# A nanobody against a bacterial DJ-1/PfpI domain-containing protein

The target was a bacterial DJ-1/PfpI domain-containing protein, with the sequence: MDPGVARLVREVHRAGKPIAAVCIAPAVLARVLGDAGVHLTIGTDAKTAAGIEAMGAKHVTCAVREFVVDRERKIVTSPAYMLASRISEAADGIEKTVRTLLELA

The starting nanobody, numbered sequentially along its chain, was: QVQLVESGGGLVQPGGSLRLSCAASGSSSTLFIMGWYRQAPGEQRESVASMFIGGFPLYADSVKGRFTISRDNAKNTVALQMNSLKPEDTAVYYCHALDFRDFEFVDYWGQGTQVTVSS

A model of the two together, with the target as the first chain:
């Protein structure tokens, strides 16, 4: 992982600012923040979810048009193209994720 | 390491059909993208069709309606059904995978299978 990305994630989180991630990107958050026990999703893929949990994060199974919020840690995630087979499915989940990110800001 | 093995290429007349298959081995994860590229002599390699892990397909404009991509995530296999083949489809077809490993995207390529569309 790029050390610059890891540093940015830690700094934003430590400052109490929210972070959103979609598709496979929540795996980056699991790597950096897994020791804090963040709740997040990549959808339903069992192999990816097992990798997420091995890093200390708590994977929450999530439907294609939905999202997961960890309000304590201010982390918002959705599956996007981990599950979506149509653009509209990804767009629905992403819209909810972005709205929640802005609410937590 | 991930290894991709293609099959199904060959010689076919214009208007005919072929089905390409590709199996990935050596991966402990479901591959993020699987798909097909092609390269004709003297041309750059170009994307033909790809499919995200969730099943979202992408097609080159020149093959839309004629080619269909499918994948089986449990087996890490991808297939390309090629119908209504044209001489312009003649190329070496390469299986492609984009894996997310160690927090980096890694491309893997097959060795290619020849598709020839000729009278």
């Amino acid at each position: 992982m790029d050390p610059g990305v890891a540093r940015l994630v830690r700094e934003v989180h430590r400052a109490g600012k929210p972070i959103a991630a979609v598709c496979i990107a929540p795996a980056v958050l699991a790597r950096v923040l897994g020791d804090a026990g963040v709740h997040l999703t990549i959808g339903t893929d069992a192999k990816t979810a097992a990798g997420i949990e091995a890093m200390g994060a708590k994977h929450v199974t999530c439907a294609v048009r939905e999202f997961v919020v960890d309000r304590e840690r201010k982390i918002v995630t959705s599956p996007a193209y981990m599950l979506a087979s149509r653009i509209s499915e990804a767009a629905d989940g992403i819209e909810k994720t972005v709205r929640t990110l802005l609410e937590l800001a | 390491q991930v290894q991709l093995v293609e099959s199904g290429g060959g010689l076919v007349q214009p208007g005919g059909s072929l089905r390409l298959s590709c199996a990935a081995s050596g991966s402990s994860s479901t591959l993020f993208i699987m798909g097909w590229y092609r390269q004709a002599p003297g041309e750059q390699r170009e994307s033909v069709a790809s499919m995200f892990i969730g099943g979202f397909p992408l097609y080159a404009d020149s093959v839309k309606g004629r080619f269909t991509i499918s994948r089986d995530n449990a087996k890490n296999t991808v297939a390309l059904q090629m119908n209504s083949l044209k001489p312009e489809d003649t190329a070496v077809y390469y299986c492609h995978a984009l894996d997310f490993r160690d927090f980096e995207f890694v491309d893997y390529w097959g060795q290619g299978t020849q598709v020839t569309v000729s009278s």

All structures and binding outcomes described here were computed, not measured.

## CDR1, CDR3 and the target's helices

The first step changed the binder from S to W at position 29 and from R to E at position 101, giving a far better predicted binder. S29 had only grazed target K47, whereas W29 lay against the target's helical residues A27, G51 and M55. Small residues such as alanine and glycine leave room for a broad ring. Position 101 made no lasting contact in either form, so the tryptophan was the likelier source of the gain, though the substitutions were not separated. The variant became the reference, the best design so far.

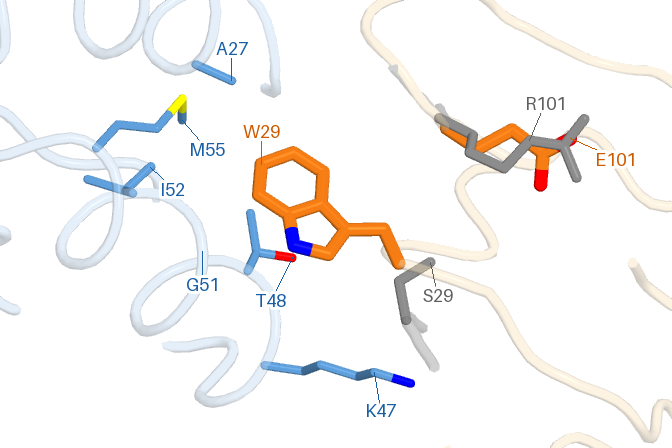
S to W at position 29 and R to E at position 101, with target A27, K47, G51 and M55; old side chains are gray, new ones orange and target residues blue. The close-ups each come from a single predicted structure, whose polar contacts are dashed; only those that persist from model to model count as bonds in the text.

The next step combined F to Y at position 52, G to L at position 55 and F to L at position 103. This variant was expected to be a weaker binder than the reference. Y52 still met target Y81, and L55, like the glycine, hardly reached target A84 and S85. L103 kept the phenylalanine's contacts with target M1, A27, R31 and M55 but lost V28. In CDR1, the hydrogen bond from the S28 backbone to target K47 disappeared, and T30 switched its hydrogen bond from target T48 to D45. No single substitution could be blamed, and none was kept.

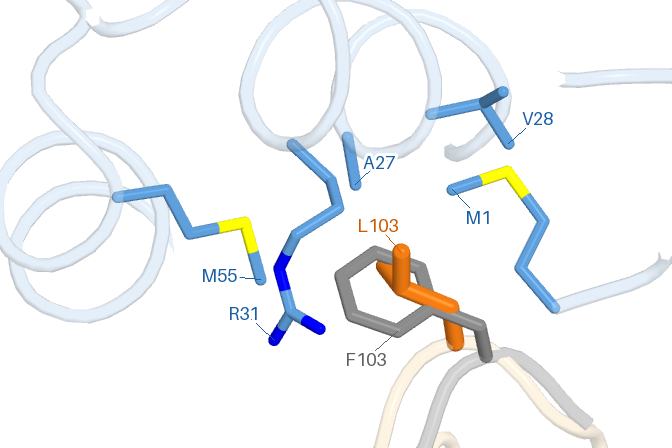
F to L at position 103, with target M1, A27, V28, R31 and M55.

Changing F to Y at position 100 produced a poorer predicted binder. Both rings rested on target I24 and A27, so the local contacts did not explain the result. As in the previous step, however, binder S28 lost its bond to target K47 and binder T30 traded target T48 for D45, suggesting that CDR1 had shifted. The reference stood.

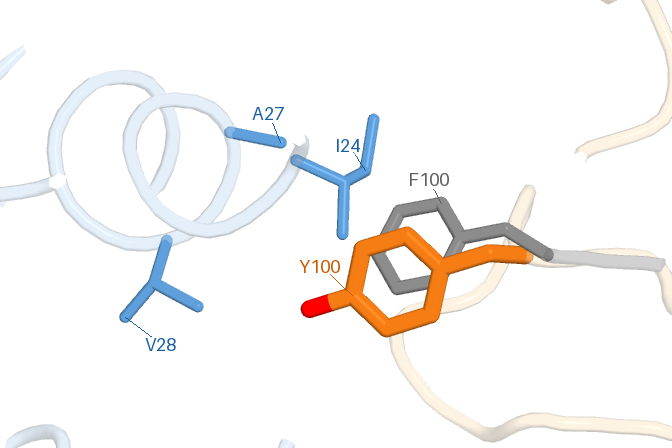
F to Y at position 100, with target I24, A27 and V28.

With F to H at position 32, the design was expected to be a weaker binder and was set aside. F32 had lain against target C23 and M82, while H32 met I24 instead, and binder S28 again lost its bond to target K47. A polar imidazole may have been a poor match for this largely nonpolar patch.

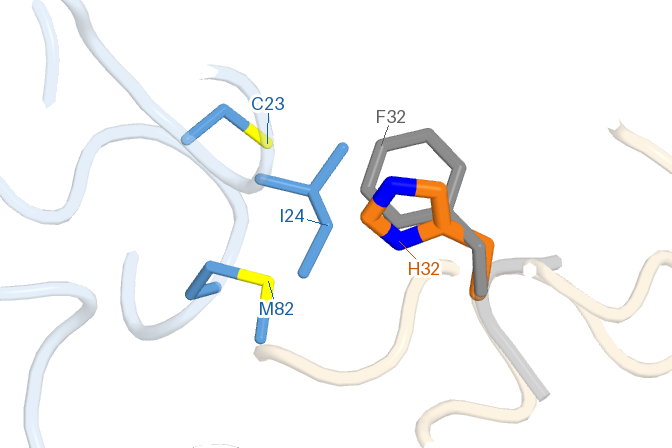
F to H at position 32, with target C23, I24 and M82.

Substituting S to Y at position 28 gave a better predicted binder. The backbone hydrogen bond to target K47 survived, and the new ring added side-chain contact with that lysine, whose long hydrocarbon stem suits an aromatic partner. Binder W29 gave up target A27 but now touched K47 and hydrogen-bonded to its backbone. The gain plausibly came from this fuller hold on K47, and Y28 entered the reference.

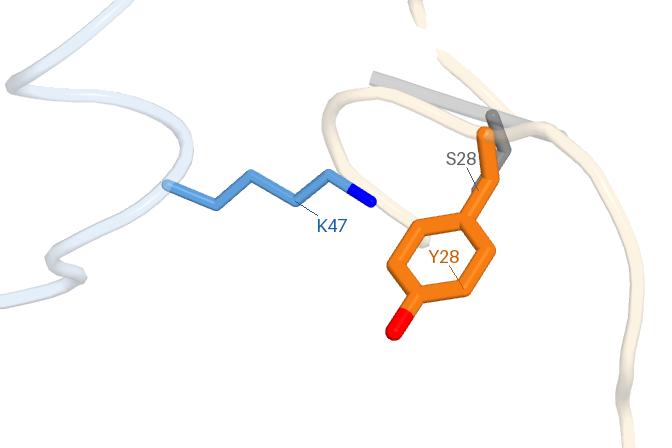
S to Y at position 28, with target K47.

## CDR2 and the target loop around Y81

A step from G to F at position 54 yielded a far poorer predicted binder. In the reference, the G54 backbone hydrogen-bonded to the backbone of target Y81. With phenylalanine, the nanobody could not be placed reliably on the target. Such close approach of two main chains probably left no room for a ring.

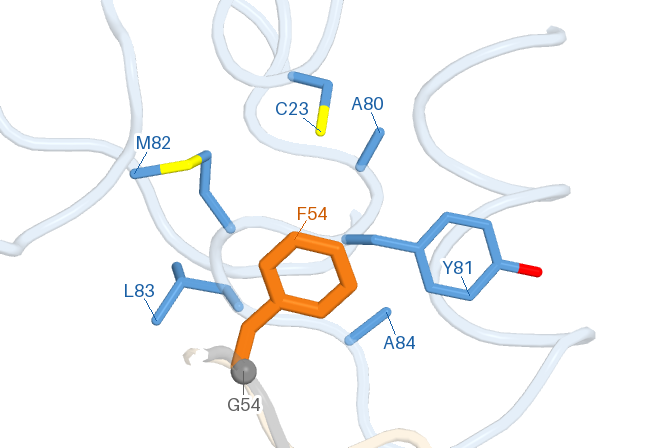
G to F at position 54, overlaid on the earlier pose, with target Y81, M82, L83 and A84.

The design with G to S at position 54 was also expected to be a much weaker binder, and its placement was uncertain. Since serine is small, bulk alone seemed an incomplete explanation. The bond to target Y81 may have required the absence of any side chain, or a backbone conformation that glycine adopts most easily. G54 stayed.

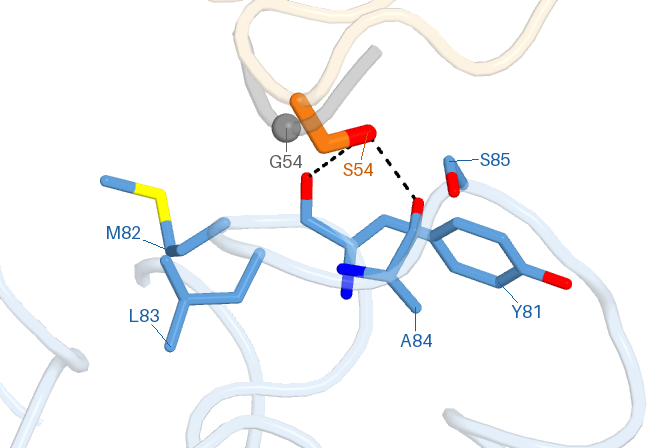
G to S at position 54, with target residues Y81 to S85.

Changing I to Q at position 53 made a far poorer predicted binder. I53 had rested against target D45 and M82. Q53 hydrogen-bonded to D45 but lost the methionine, while binder G54 gained a backbone bond to target M82 and binder W29 regained target A27. The added bonds apparently did not repay the lost nonpolar contact, perhaps because polar groups must shed water to form them. The isoleucine was retained.

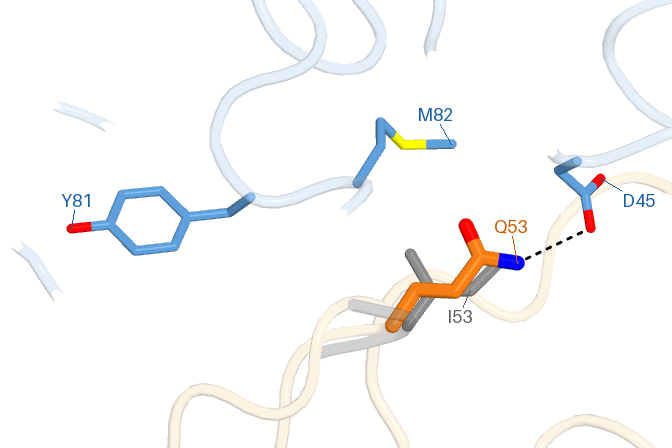
I to Q at position 53, with target D45, Y81 and M82.

## CDR1 beside target T48

One step paired T to Y at position 30 with F to G at position 32, and the result was expected to be a much weaker binder. In the reference, T30 hydrogen-bonded to target T48 and F32 covered target C23 and M82. The variant had no dependable binding mode. Crowding at position 30 and a gap at position 32 were both plausible causes, and neither substitution went forward.

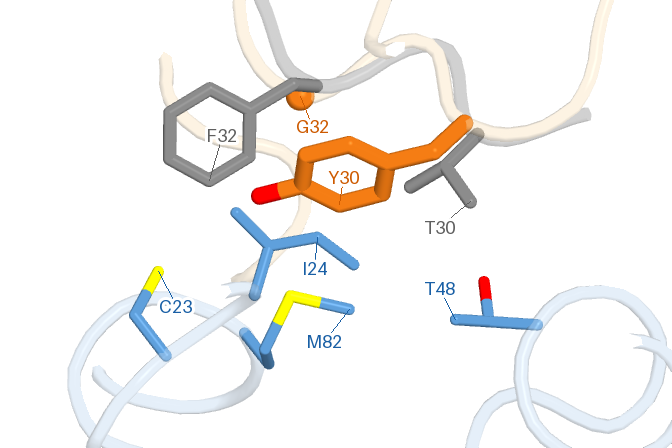
T to Y at position 30 and F to G at position 32, with target C23, I24, T48 and M82.

On its own, T to L at position 30 gave a far poorer predicted binder. Leucine found nonpolar partners in target I24 and M82 but could not hydrogen-bond to T48, and the ring of binder Y28 came away from target K47. The small, hydroxyl-bearing threonine seemed to help position the loop, and it was kept.

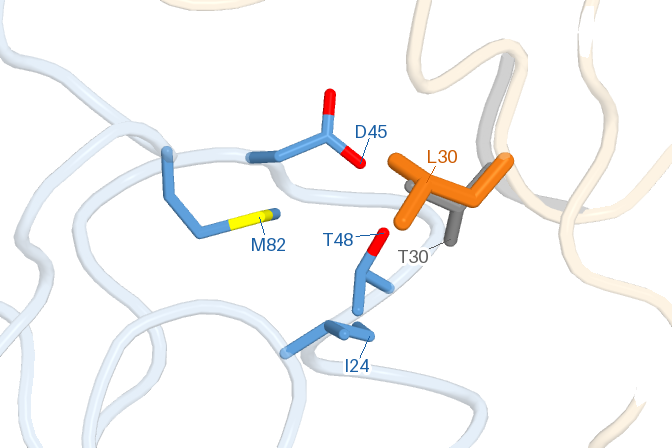
T to L at position 30, with target I24, D45, T48 and M82.

Three substitutions came next: T to N at position 30, F to R at position 52 and G to R at position 55. The variant was expected to be a much weaker binder and was dropped. Its position on the target was too uncertain to show new contacts. It had altered the partners of target T48 and Y81 and added positive charges near the loop bearing target R86, any of which might have mattered.

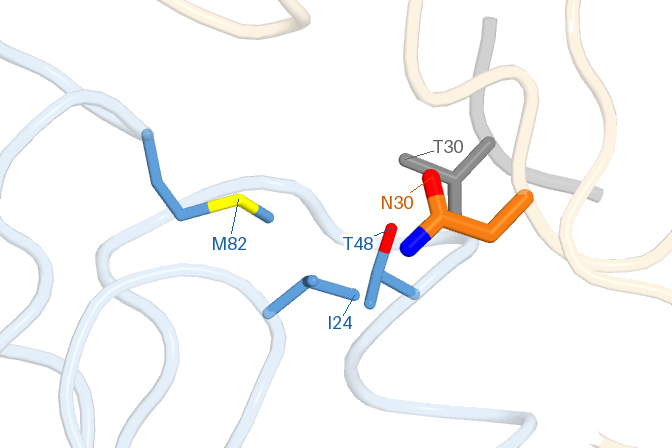
T to N at position 30, with target I24, T48 and M82.

A far poorer predicted binder resulted from W to E at position 29. The tryptophan had spread over target K47, T48, G51 and M55 and hydrogen-bonded to the K47 backbone. Glutamate merely brushed K47, despite their opposite charges. This single substitution marked W29, which was retained, as a likely anchor on the helix.

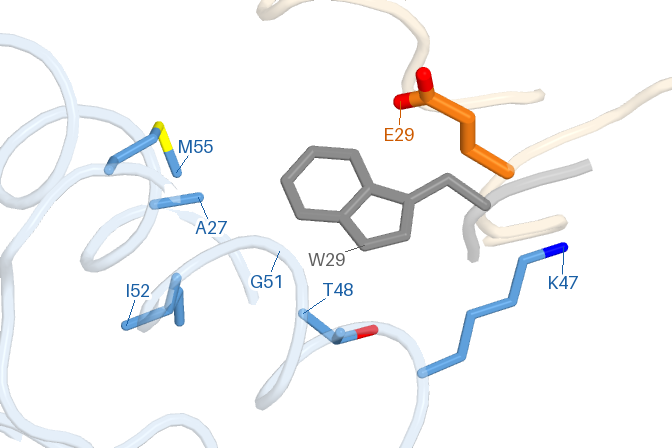
W to E at position 29, with target A27, K47, T48, G51 and M55.

## The CDR2 turn and its neighbours

With F to E at position 52 and I to V at position 53, the design was expected to be a much weaker binder. F52 had met target Y81, and I53 target D45 and M82, but no trustworthy complex emerged for the variant. Replacing a ring with a charge was the more drastic change, though the shorter valine could also have contributed. Both were discarded.

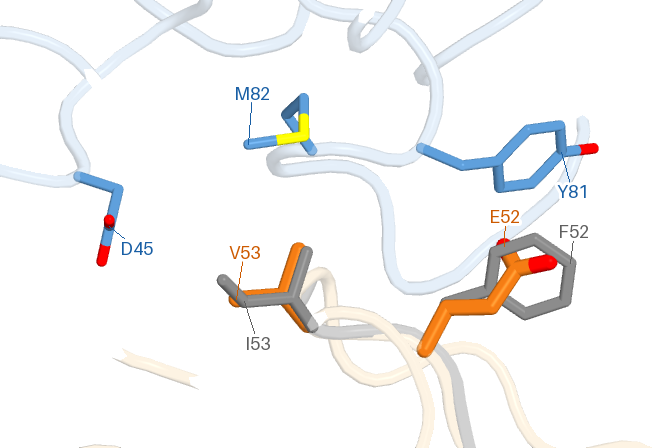
I to V at position 53 and F to E at position 52, overlaid on the earlier pose, with target D45, Y81 and M82.

Substituting G to D at position 54 led to a far poorer predicted binder, again without a settled placement. Aromatic, small polar and acidic replacements had now fared alike, supporting the inference that the backbone bond to target Y81 depended on glycine.

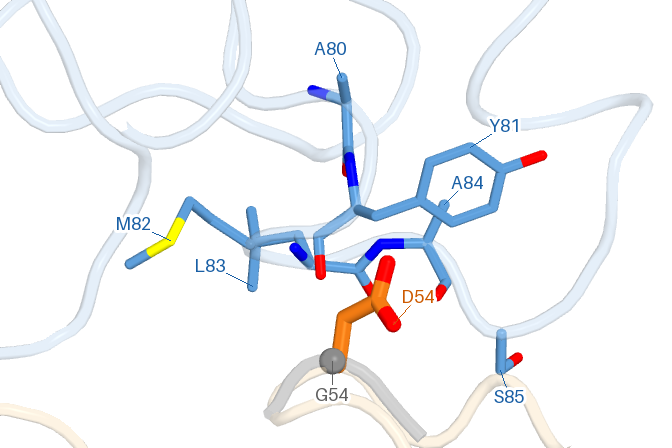
G to D at position 54, overlaid on the earlier pose, with target residues A80 to S85.

Another step joined Y to S at position 28 with G to D at position 55. It was expected to give a much weaker binder, and the reference was unchanged. The variant gave up the ring against target K47 and could not be docked with confidence. Yet an earlier reference, identical except for G55, had docked with S28. That comparison implicated the aspartate, even though G55 had scarcely reached target A84 and S85. Either the charge or a disturbed turn could have been responsible.

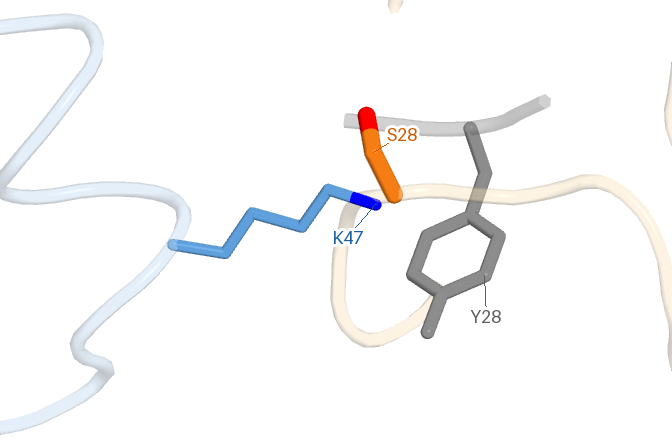
Y to S at position 28, overlaid on the earlier pose, with target K47.

Combining G to S at position 54 with F to L at position 103 made a far poorer predicted binder, which was not kept. Neither the G54 bond to target Y81 nor the broad F103 patch could be followed into the variant, whose placement was unresolved. Because S54 alone had behaved the same way, the step revealed little about L103.

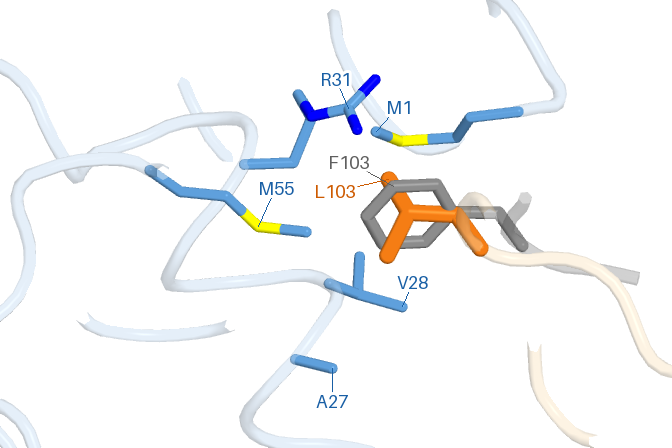
F to L at position 103, with target M1, A27, V28, R31 and M55.

## The side chains around target I24

After F to L at position 105, the design was expected to be a weaker binder. F105 had only skimmed target I24, and L105 made no persistent contact. Elsewhere in the binder, Y28 lost its side-chain contact with target K47, W29 lost target M55 and F103 lost target M1. New hydrogen bonds, from binder T30 to target D45 and from binder E104 to the target M1 backbone, evidently did not compensate. F105 may have supported the arrangement of the loops, and it stayed.

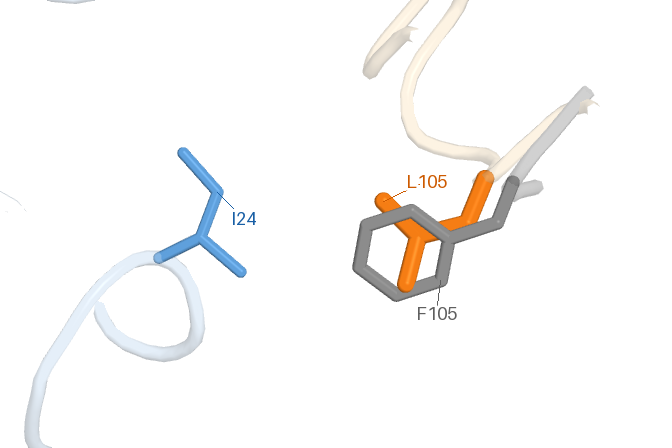
F to L at position 105, with target I24.

A further step brought together F to L at position 32, F to Y at position 52 and F to Y at position 100. The variant was a better predicted binder and became the reference. L32 touched target C23 and M82 only lightly, while Y52 and Y100 kept their contacts with target Y81 and I24, respectively. Binder T30 now nestled against target I24 and M82, and binder W29 recovered target A27. The smaller leucine may have let CDR1 settle closer, but no substitution could be credited alone. Both tyrosines had appeared in poorer predicted binders, Y100 as the sole change, so their effects may have depended on their surroundings.

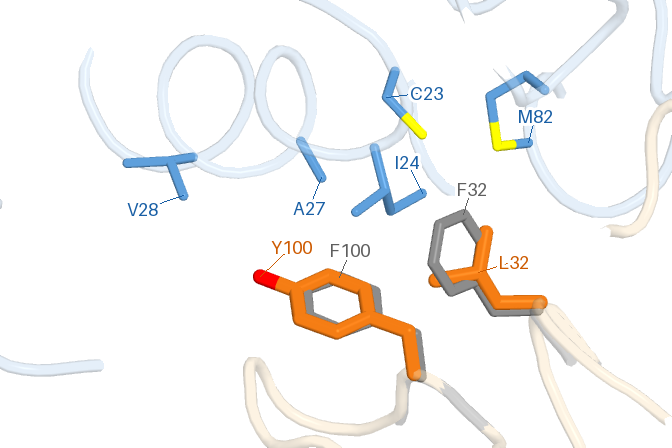
F to Y at position 100 and F to L at position 32, with target C23, I24, A27, V28 and M82.

## What the target wants from a binder

That variant was the best design overall, carrying Y28, W29, L32, Y52, Y100 and E101. It was expected to be a much stronger binder than the starting nanobody, although its modelled interface was only moderately confident.

Its sequence was: QVQLVESGGGLVQPGGSLRLSCAASGSYWTLLIMGWYRQAPGEQRESVASMYIGGFPLYADSVKGRFTISRDNAKNTVALQMNSLKPEDTAVYYCHALDYEDFEFVDYWGQGTQVTVSS

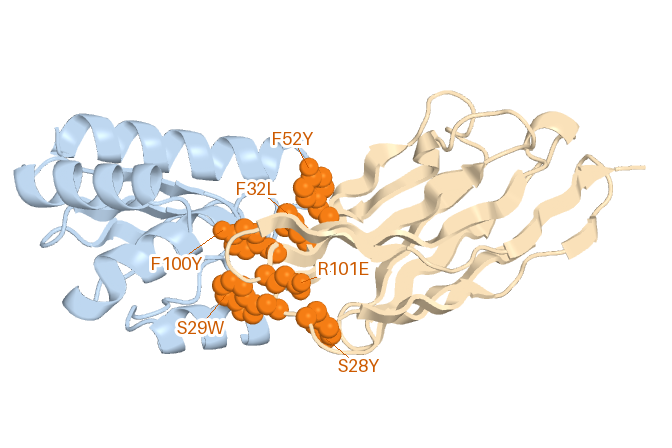
The whole final complex, with the target pale blue, the binder pale orange and side chains that differ from the start as orange spheres.

In CDR1, the predictions favored tyrosine at position 28 against target K47, tryptophan at position 29 over target G51 and M55, and threonine at position 30 bonded to target T48. Position 32 suited a nonpolar side chain, with leucine favored in the company of Y52 and Y100.

In CDR2, they favored an aromatic ring at position 52 beside target Y81, isoleucine at position 53 against target M82, and glycine at position 54 for the backbone bond. Glycine also remained the safest choice at position 55. Binder F56, which spanned target Y81, S85, R86 and I87, was never varied.

In CDR3, the best design held aromatic rings at positions 100 and 105 by target I24, and F103 across target M1, A27, V28, R31 and M55, although position 103 was never tested alone.

The predictions argued against every side chain tried at position 54, acidic residues at positions 29 and 55, leucine at positions 30 and 105, and trading nonpolar contact for a polar group at positions 32 and 53.